Q: The target is Veg family protein, from Lactobacillaceae bacteria.

Target sequence: MMLTIDSIKELLKEHVGDRLKIIAQAGRKRKIEHFGVLKEVYPAVFIVDLDKESDSFERISYSYRDVLTKDIELIFSE

Starting antibody, heavy and light chains: VH: QVQLVQSGSELKKPGASVKVSCKASGYTFTDYAMNWVRQAPGQGLEWMGWIHTYTGAPTYAQGFTGRFVFSLDTSVSTAYLQISSLKAEDTAVYYCARDRTPAVPPIRSHTGMDVWGQGTTVTVSS VL: DIQMTQSPSTLSASVGDRVTITCRASQSISKWLAWYQQKPGKAPKLLIYKASNLASGVPSRFSGSGSGTEFTLTISSLQPDDFATYYCQQYFNGPFTFGQGTKLEIK

The two are predicted to dock like this:
Amino acid sequence: MMLTIDSIKELLKEHVGDRLKIIAQAGRKRKIEHFGVLKEVYPAVFIVDLDKESDSFERISYSYRDVLTKDIELIFSE
Amino acid sequence: QVQLVQSGSELKKPGASVKVSCKASGYTFTDYAMNWVRQAPGQGLEWMGWIHTYTGAPTYAQGFTGRFVFSLDTSVSTAYLQISSLKAEDTAVYYCARDRTPAVPPIRSHTGMDVWGQGTTVTVSS
Amino acid sequence: DIQMTQSPSTLSASVGDRVTITCRASQSISKWLAWYQQKPGKAPKLLIYKASNLASGVPSRFSGSGSGTEFTLTISSLQPDDFATYYCQQYFNGPFTFGQGTKLEIK
């Protein structure tokens, strides 16, 4: 599929409220895995509640450009 | 209108090969992964695997990693299933079915199969 | 592999009945479950995705529920067009396995 901001947004809208794994580049051949819930899809960014210790979370925004450049991978189904 | 049209039924002898085609129309072929599903006579549905229609990368369920090959011809929006060294137990209806959600790397998302081909009956008998 | 077990294998019912078909996963699949309808000689048709979402064009008498390991498909008032075989499928982890099917027959 052509990877565009519109295709990313359309797909993510179907997953609002769903759990996901985010694989982020940490530089120097390293990847970091985050787990959380996709909360909102906005015109320029999307919002994830990342799991923290116990039942707490950290609310983080990501740009669709991070997905376009493949700086992050989003996994709803393995 | 989105549709998948499969090639016609095949009657084969053990040891032969068959190539089933699945031609897509009404949508951008390379945007959606293609699945293959088998149904033996009187039996349930069995997921065989899928192929990424943009990259051409196949994934096979265990049990389908040998004699079964998924391939594409994107110039004619067609997916293929080839079965070599046919056995009587390969007698089945074979379906192609498109993922409902677009295949947008680096996003992994599967939400079922929304468009199915009509099925191709492959009969293997001696 | 995640195994999907449907019950009952066969269900007899009359037009107008409320029917429930269950699907159980061998491990948690969250909400990553689809339901399909298949009539003899025809390809399966997607009814429900993500456990509870109606696919396009599916009548509102169909509903799905559940998460984790236990899922149900409910038809609130059975119509003549609903006599078919129903399959669940998990798509949490590959291989994306189907249940063995539930045949819904006219009483």

Every structure and every binding effect discussed here is a computed estimate that would need experimental confirmation. Residues are numbered straight along each chain, and each step modifies the reference, meaning the best design so far. The first substitution is heavy P102H, in CDR-H3. Is the target predicted to be bound less tightly after it?

A: Yes, far less tightly by prediction, so the starting antibody remains the reference. Heavy P102 rests against target M1 in the reference. With histidine there, the model finds no placement it trusts. A likely reason is that a larger, more polar ring suits the nonpolar methionine less well than compact proline does.

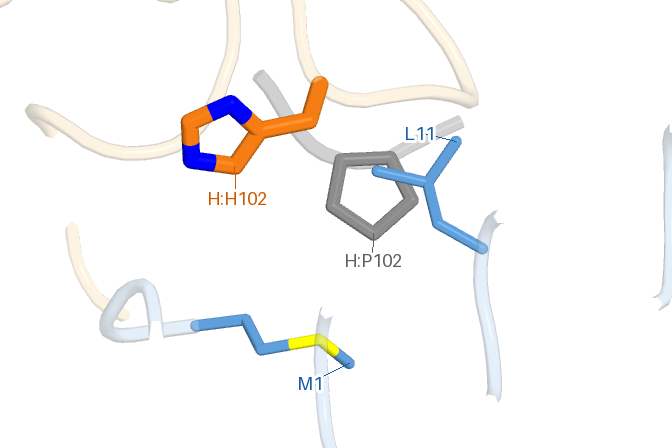
Heavy P102H in close-up, with the old side chain in gray, the new one in orange and target residues M1 and L11 in blue. Throughout, dashed lines are the polar contacts of just the one model drawn; some don't hold up in repeat predictions, and the text doesn't count them.

Q: Heavy P106G is also in CDR-H3. What's the predicted binding outcome?

A: A large improvement, so G106 is carried forward into a new reference. Heavy P106 touches target L3, V67, K70 and E73, and its backbone hydrogen-bonds with the backbone of L74. Glycine gives up the side-chain contacts but keeps that backbone bond. Elsewhere, heavy Y54 now reaches target M1 and M2, and heavy T101 meets E14. Glycine is smaller and more flexible than proline, which may let the loop settle better against the target.

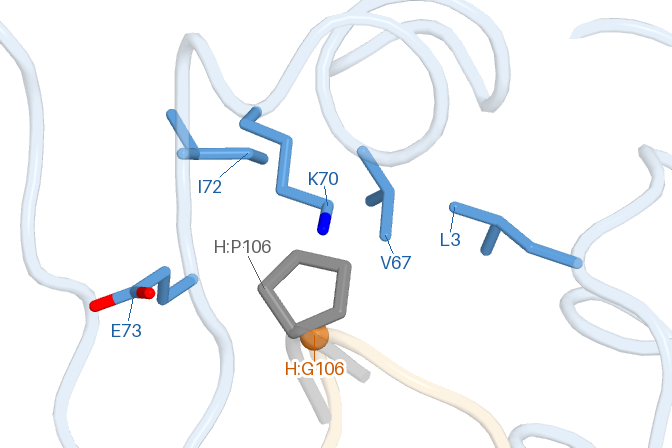
Heavy P106G in close-up, with target residues L3, V67, K70, I72 and E73.

Q: Now the light chain: F96Y, in CDR-L3. Does it hurt the binder's predicted binding?

A: Yes, it is predicted to hurt binding badly, and the reference keeps F96. That phenylalanine lies against target E78, whereas the tyrosine version has no reliable modelled pose. The two side chains differ only by a hydroxyl group, so the added polarity or size is the probable culprit, though the contacts alone can't confirm it.

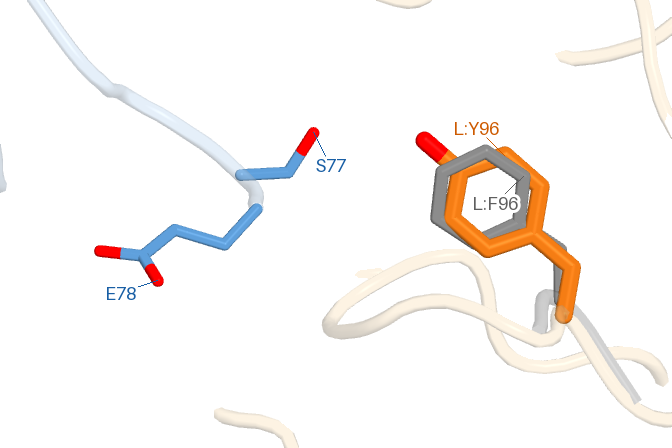
Light F96Y laid onto the earlier design's pose, with target residues S77 and E78.

Q: True or false: heavy R100K/light F92G would boost the binder's predicted affinity for the target?

A: False; predicted affinity goes down sharply, and neither substitution is kept. In the reference, heavy R100 in CDR-H3 forms a salt bridge with target E14, and light F92 in CDR-L3 pairs backbone to backbone with E78. Neither replacement is placed with confidence. Lysine keeps the positive charge and glycine removes a whole side chain, but the two were changed together, so the loss can't be assigned to either.

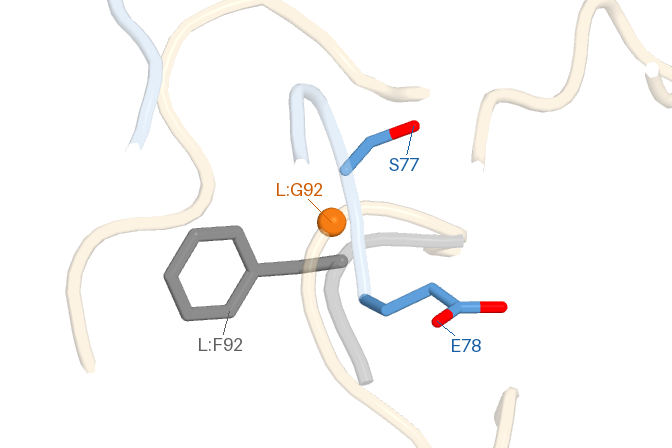
Light F92G in close-up, with target residues S77 and E78.

Q: Heavy I107M/light W32R pairs a CDR-H3 position with one in CDR-L1. Is the target predicted to be bound less tightly after it?

A: Yes, much less tightly by prediction, and the reference stands. Heavy I107 sits among target I8, L11, V67, L74 and F76; methionine keeps most of these, adding L12 but losing F76. Light W32 contacts H15, D18 and F76, and its side chain hydrogen-bonds to the F76 backbone. Arginine keeps that bond, adds a salt bridge with D18 and a hydrogen bond to S77, but leaves H15. On paper this is a rich set of contacts, so they don't explain the drop, and the pair hides which change matters.

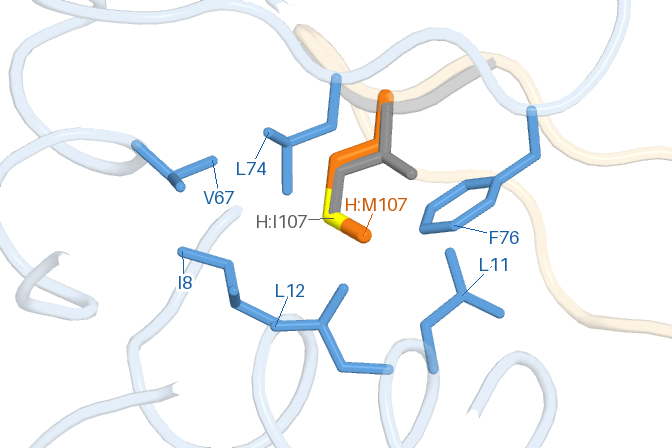
Heavy I107M in close-up, with target residues I8, L11, L12, V67, L74 and F76.

Q: Light W32Y changes the same CDR-L1 position on its own. What's the predicted binding outcome?

A: No meaningful shift, so the reference keeps tryptophan. Tyrosine still lies against target H15, D18 and F76, and also touches S77. It trades the bond to the F76 backbone for one to D18. Some heavy-chain contacts with M1 and E14 disappear. Both side chains are aromatic, which probably explains why one can stand in for the other.

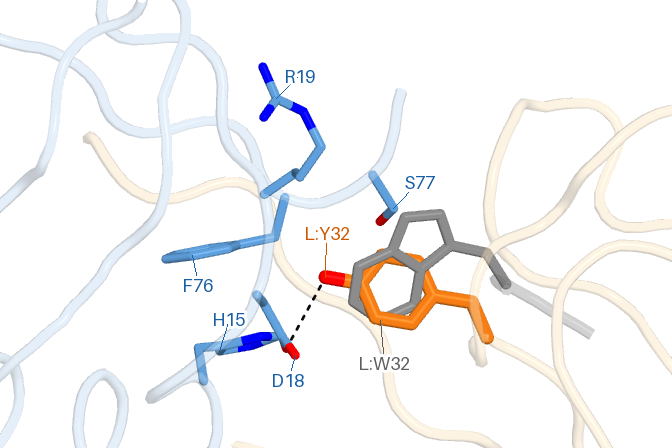
Light W32Y in close-up, with target residues H15, D18, R19, F76 and S77.

Q: Does heavy S109N, in CDR-H3, hurt the binder's predicted binding?

A: Yes, the predicted loss is large, and S109 stays in the reference. Serine touches target L11 and H15 and hydrogen-bonds to H15. Asparagine retains all of that and even adds F76, yet heavy Y54 loses M1 and M2, and heavy T101 loses E14. Asparagine is bulkier than serine, so it may crowd this spot and disturb the loop, but the local contacts don't show why the penalty is so big.

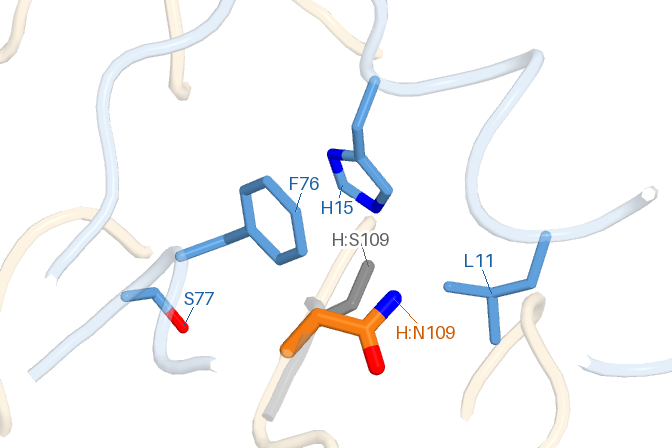
Heavy S109N in close-up, with target residues L11, H15, F76 and S77.

Q: True or false: heavy H110Q, one residue further along CDR-H3, would boost the binder's predicted affinity for the target?

A: False; predicted affinity falls a long way, and H110 is retained. The recorded link here is a hydrogen bond from the heavy H110 backbone to target S77, and glutamine gets no trustworthy pose. Since a backbone bond doesn't depend directly on the side chain, that contact can't explain the result. Losing histidine's aromatic ring is one possible cause.

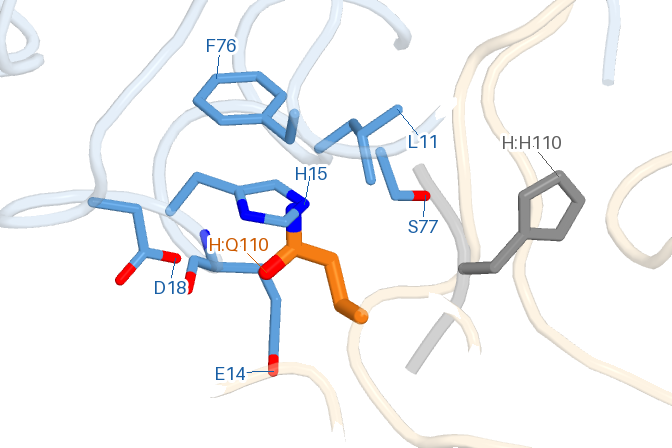
Heavy H110Q laid onto the earlier design's pose, with target residues L11, E14, H15, D18, F76 and S77.

Q: Heavy S109N/light W32R combines two substitutions already seen. Is the target predicted to be bound less tightly after it?

A: Yes, far less tightly by prediction, so nothing is carried forward. N109 again holds target L11 and H15 and adds F76. Light R32 hydrogen-bonds to the backbones of R19 and F76 but, unlike W32, no longer touches H15 or D18. S109N alone already carries a large predicted penalty, which could account for this one; what W32R adds remains unknown.

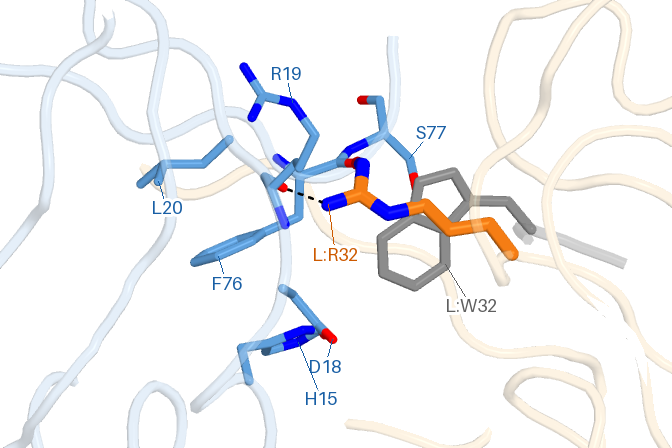
Light W32R in close-up, with target residues H15, D18, R19, L20, F76 and S77.

Q: Light Y91E puts a negative charge in CDR-L3. What's the predicted binding outcome?

A: No meaningful shift, and the reference keeps tyrosine. Light Y91 meets the target through its backbone, which hydrogen-bonds to S77, and E91 does the same. Two heavy-chain contacts, T101 with E14 and S109 with L11, drop out. Because the side chain itself makes no recorded contact, its chemistry probably matters less here than at buried positions.

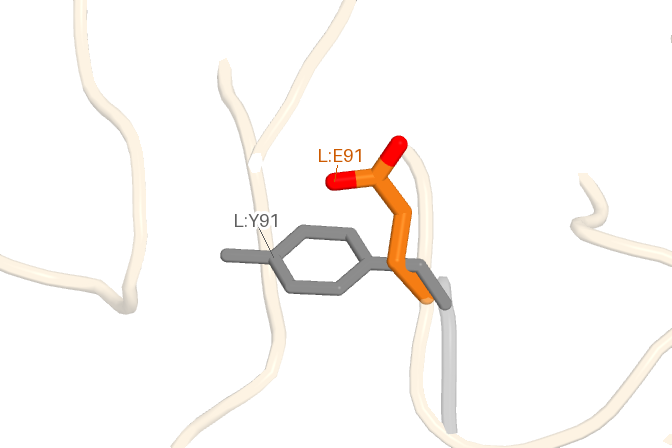
Light Y91E in close-up, with no target residue near enough to be drawn.

Q: Does heavy V104I/light F92L, one change in CDR-H3 and one in CDR-L3, hurt the binder's predicted binding?

A: No, it is predicted to help, and both substitutions enter the new reference. Heavy V104 touches target M1, L3, S7 and L11; isoleucine shifts to S7, I8 and L11. Light L92 keeps the backbone pairing with E78 that F92 had. Heavy R108 gains S77 and E78, while a few other heavy-chain contacts are lost. Isoleucine's extra bulk may fill the nonpolar surface better, but the pair doesn't show which change brings the gain.

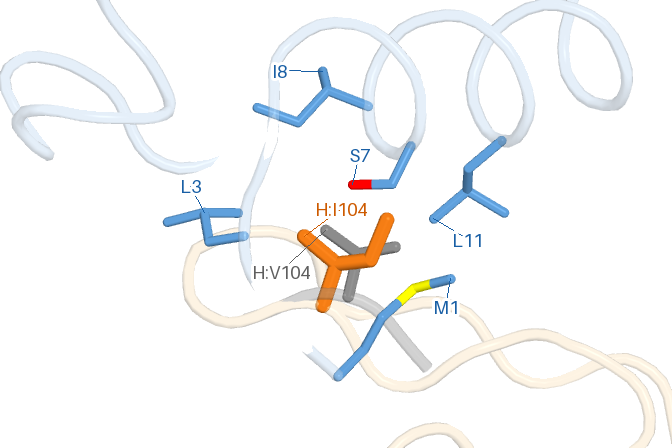
Heavy V104I in close-up, with target residues M1, L3, S7, I8 and L11.

Q: True or false: heavy P102L/I107P would boost the binder's predicted affinity for the target?

A: False; predicted affinity drops steeply, and the reference is unchanged. Heavy P102 covers target M1, and heavy I107 reaches I8, L11, V67, L74 and F76. Neither new residue has a dependable pose. Proline is more rigid than isoleucine and may not fit the loop at 107, though the change at 102 could share the blame.

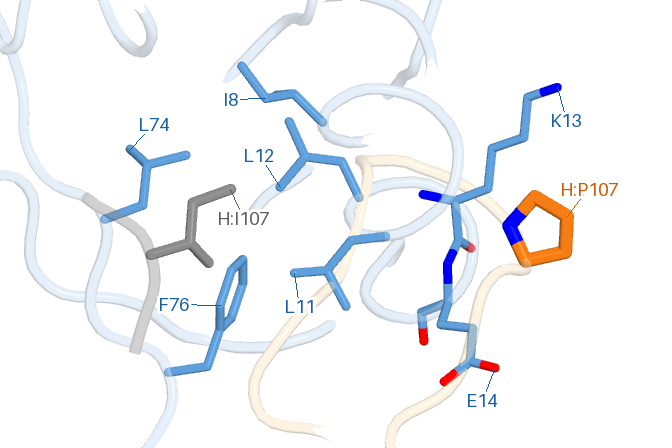
Heavy I107P laid onto the earlier design's pose, with target residues I8, L11, L12, K13, E14, L74 and F76.

Q: Heavy S109R/light N93L comes next. Is the target predicted to be bound less tightly after it?

A: Yes, much less tightly by prediction, and both original residues stay. Heavy S109 contacts target H15 and hydrogen-bonds to it, while light N93 in CDR-L3 makes only marginal contact with E78. The model can't place either replacement confidently. Arginine is far larger than serine and may not fit, but the substitutions aren't separated.

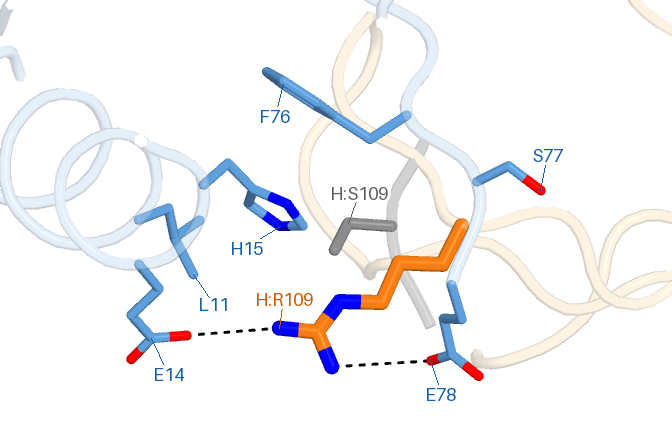
Heavy S109R in close-up, with target residues L11, E14, H15, F76, S77 and E78.

Q: Light Y91L returns to CDR-L3. What's the predicted binding outcome?

A: An improvement, so L91 joins the reference. The backbone hydrogen bond to target S77 is preserved, and the only listed difference is that heavy R108 no longer touches S77. Nothing in the contacts accounts for the gain. Leucine's side chain isn't seen meeting the target, so any benefit may be indirect.

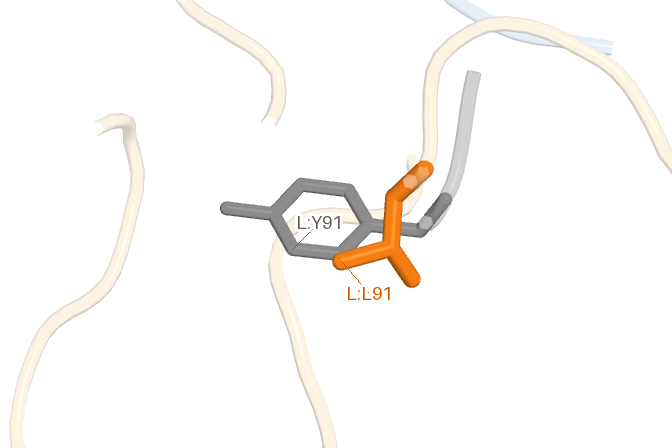
Light Y91L in close-up, with no target residue near enough to be drawn.

Q: Does heavy I107D/light N93D hurt the binder's predicted binding?

A: Yes, it is predicted to hurt binding severely, and the reference holds. Heavy I107 occupies the nonpolar patch formed by target I8, L11, V67, L74 and F76; light N93 sits at the edge, near E78. Neither aspartate has a convincing pose. A negative charge is a poor match for greasy neighbors at 107, and also for E78 near 93, so either change could contribute.

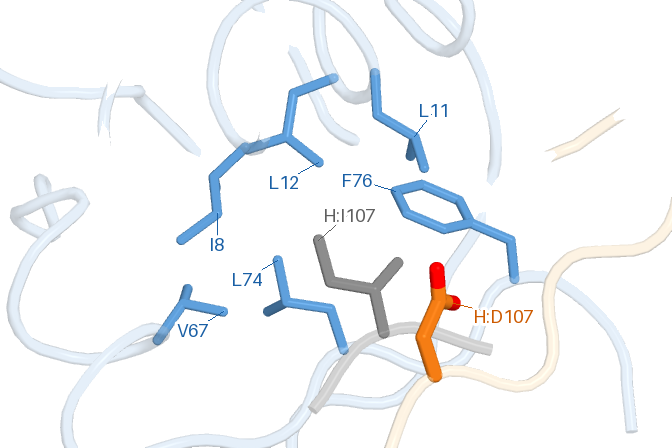
Heavy I107D laid onto the earlier design's pose, with target residues I8, L11, L12, V67, L74 and F76.

Q: True or false: heavy S109T would boost the binder's predicted affinity for the target?

A: False; predicted affinity stays level, and serine remains in the reference. Threonine keeps the hydrogen bond to target H15 and the contacts with H15 and F76, and adds L11. Like serine, it is small and carries a hydroxyl, which probably explains why it is tolerated.

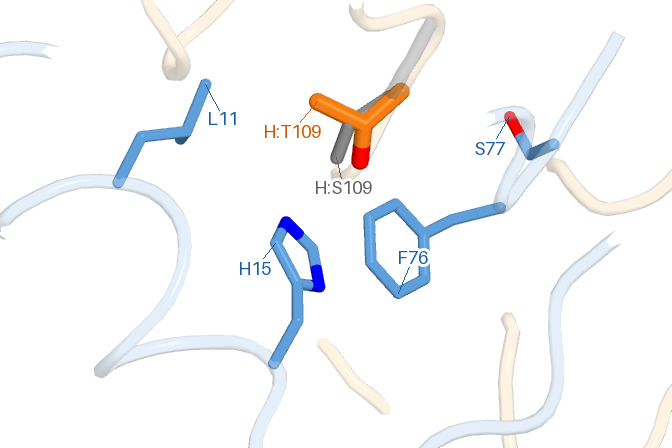
Heavy S109T in close-up, with target residues L11, H15, F76 and S77.

Q: Light L92G strips the side chain from a CDR-L3 position. Is the target predicted to be bound less tightly after it?

A: Yes, less tightly by prediction, so L92 is kept. Glycine still pairs backbone to backbone with target E78, but heavy S109 loses its contact with F76. With the direct bond intact, the missing nonpolar side chain is the likely cause, perhaps through its support of the loop.

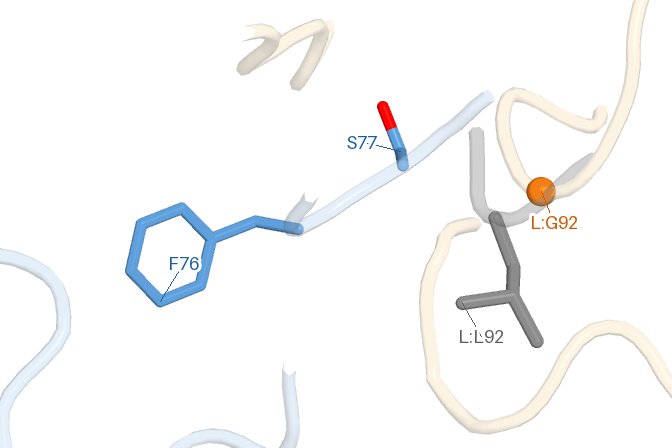
Light L92G in close-up, with target residues F76 and S77.

Q: Which design is the overall best, and how does it compare with the start?

A: It is the reference reached with light Y91L, and it is predicted to bind far better than the starting antibody. It carries heavy V104I and P106G with light Y91L and F92L.

Final design, heavy and light chains: VH: QVQLVQSGSELKKPGASVKVSCKASGYTFTDYAMNWVRQAPGQGLEWMGWIHTYTGAPTYAQGFTGRFVFSLDTSVSTAYLQISSLKAEDTAVYYCARDRTPAIPGIRSHTGMDVWGQGTTVTVSS VL: DIQMTQSPSTLSASVGDRVTITCRASQSISKWLAWYQQKPGKAPKLLIYKASNLASGVPSRFSGSGSGTEFTLTISSLQPDDFATYYCQQLLNGPFTFGQGTKLEIK

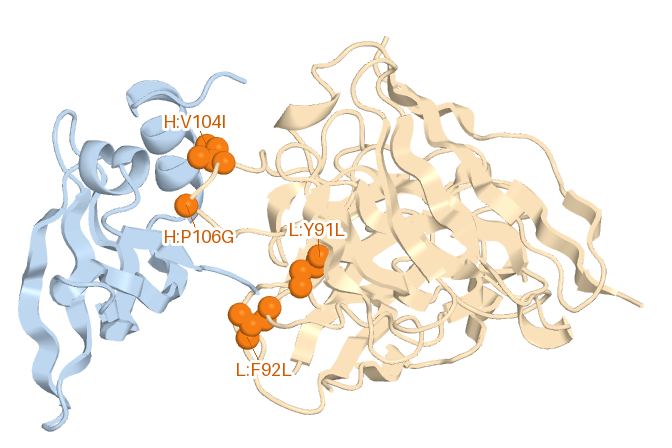
The whole final complex, with the target in pale blue, the binder in pale orange and the side chains that differ from the start as orange spheres.

Q: What does this target want from a binder?

A: The predictions favor a CDR-H3 that covers the nonpolar patch of target I8, L11, V67, L74 and F76. Isoleucine at heavy 107 fills that role; methionine, proline and aspartate all fare much worse there, though always alongside another change. Isoleucine at 104 also looks suitable, but its gain came together with light F92L. Glycine is favored at 106, where the backbone bond to L74 survives without a side chain. At 109, a small hydroxyl residue, serine or threonine, is preferred: asparagine fails alone and arginine fails in a pair. Proline at 102 and histidine at 110 are best left in place.

On the light chain, position 32 favors an aromatic residue, tryptophan or tyrosine; arginine appears only in failed pairs. Position 96 favors phenylalanine over tyrosine. Leucine suits 91 and 92, where the backbone makes the direct bonds to S77 and E78, and glycine at 92 is disfavored.

Charge also has a place. Heavy R100 faces target E14, heavy R108 faces E78, and light K50 faces D18. These are sensible to keep, but only R100 was varied, and only in a pair. What the predictions advise against is bulk at heavy 109, charge in the nonpolar patch, and judging a substitution by its contacts alone.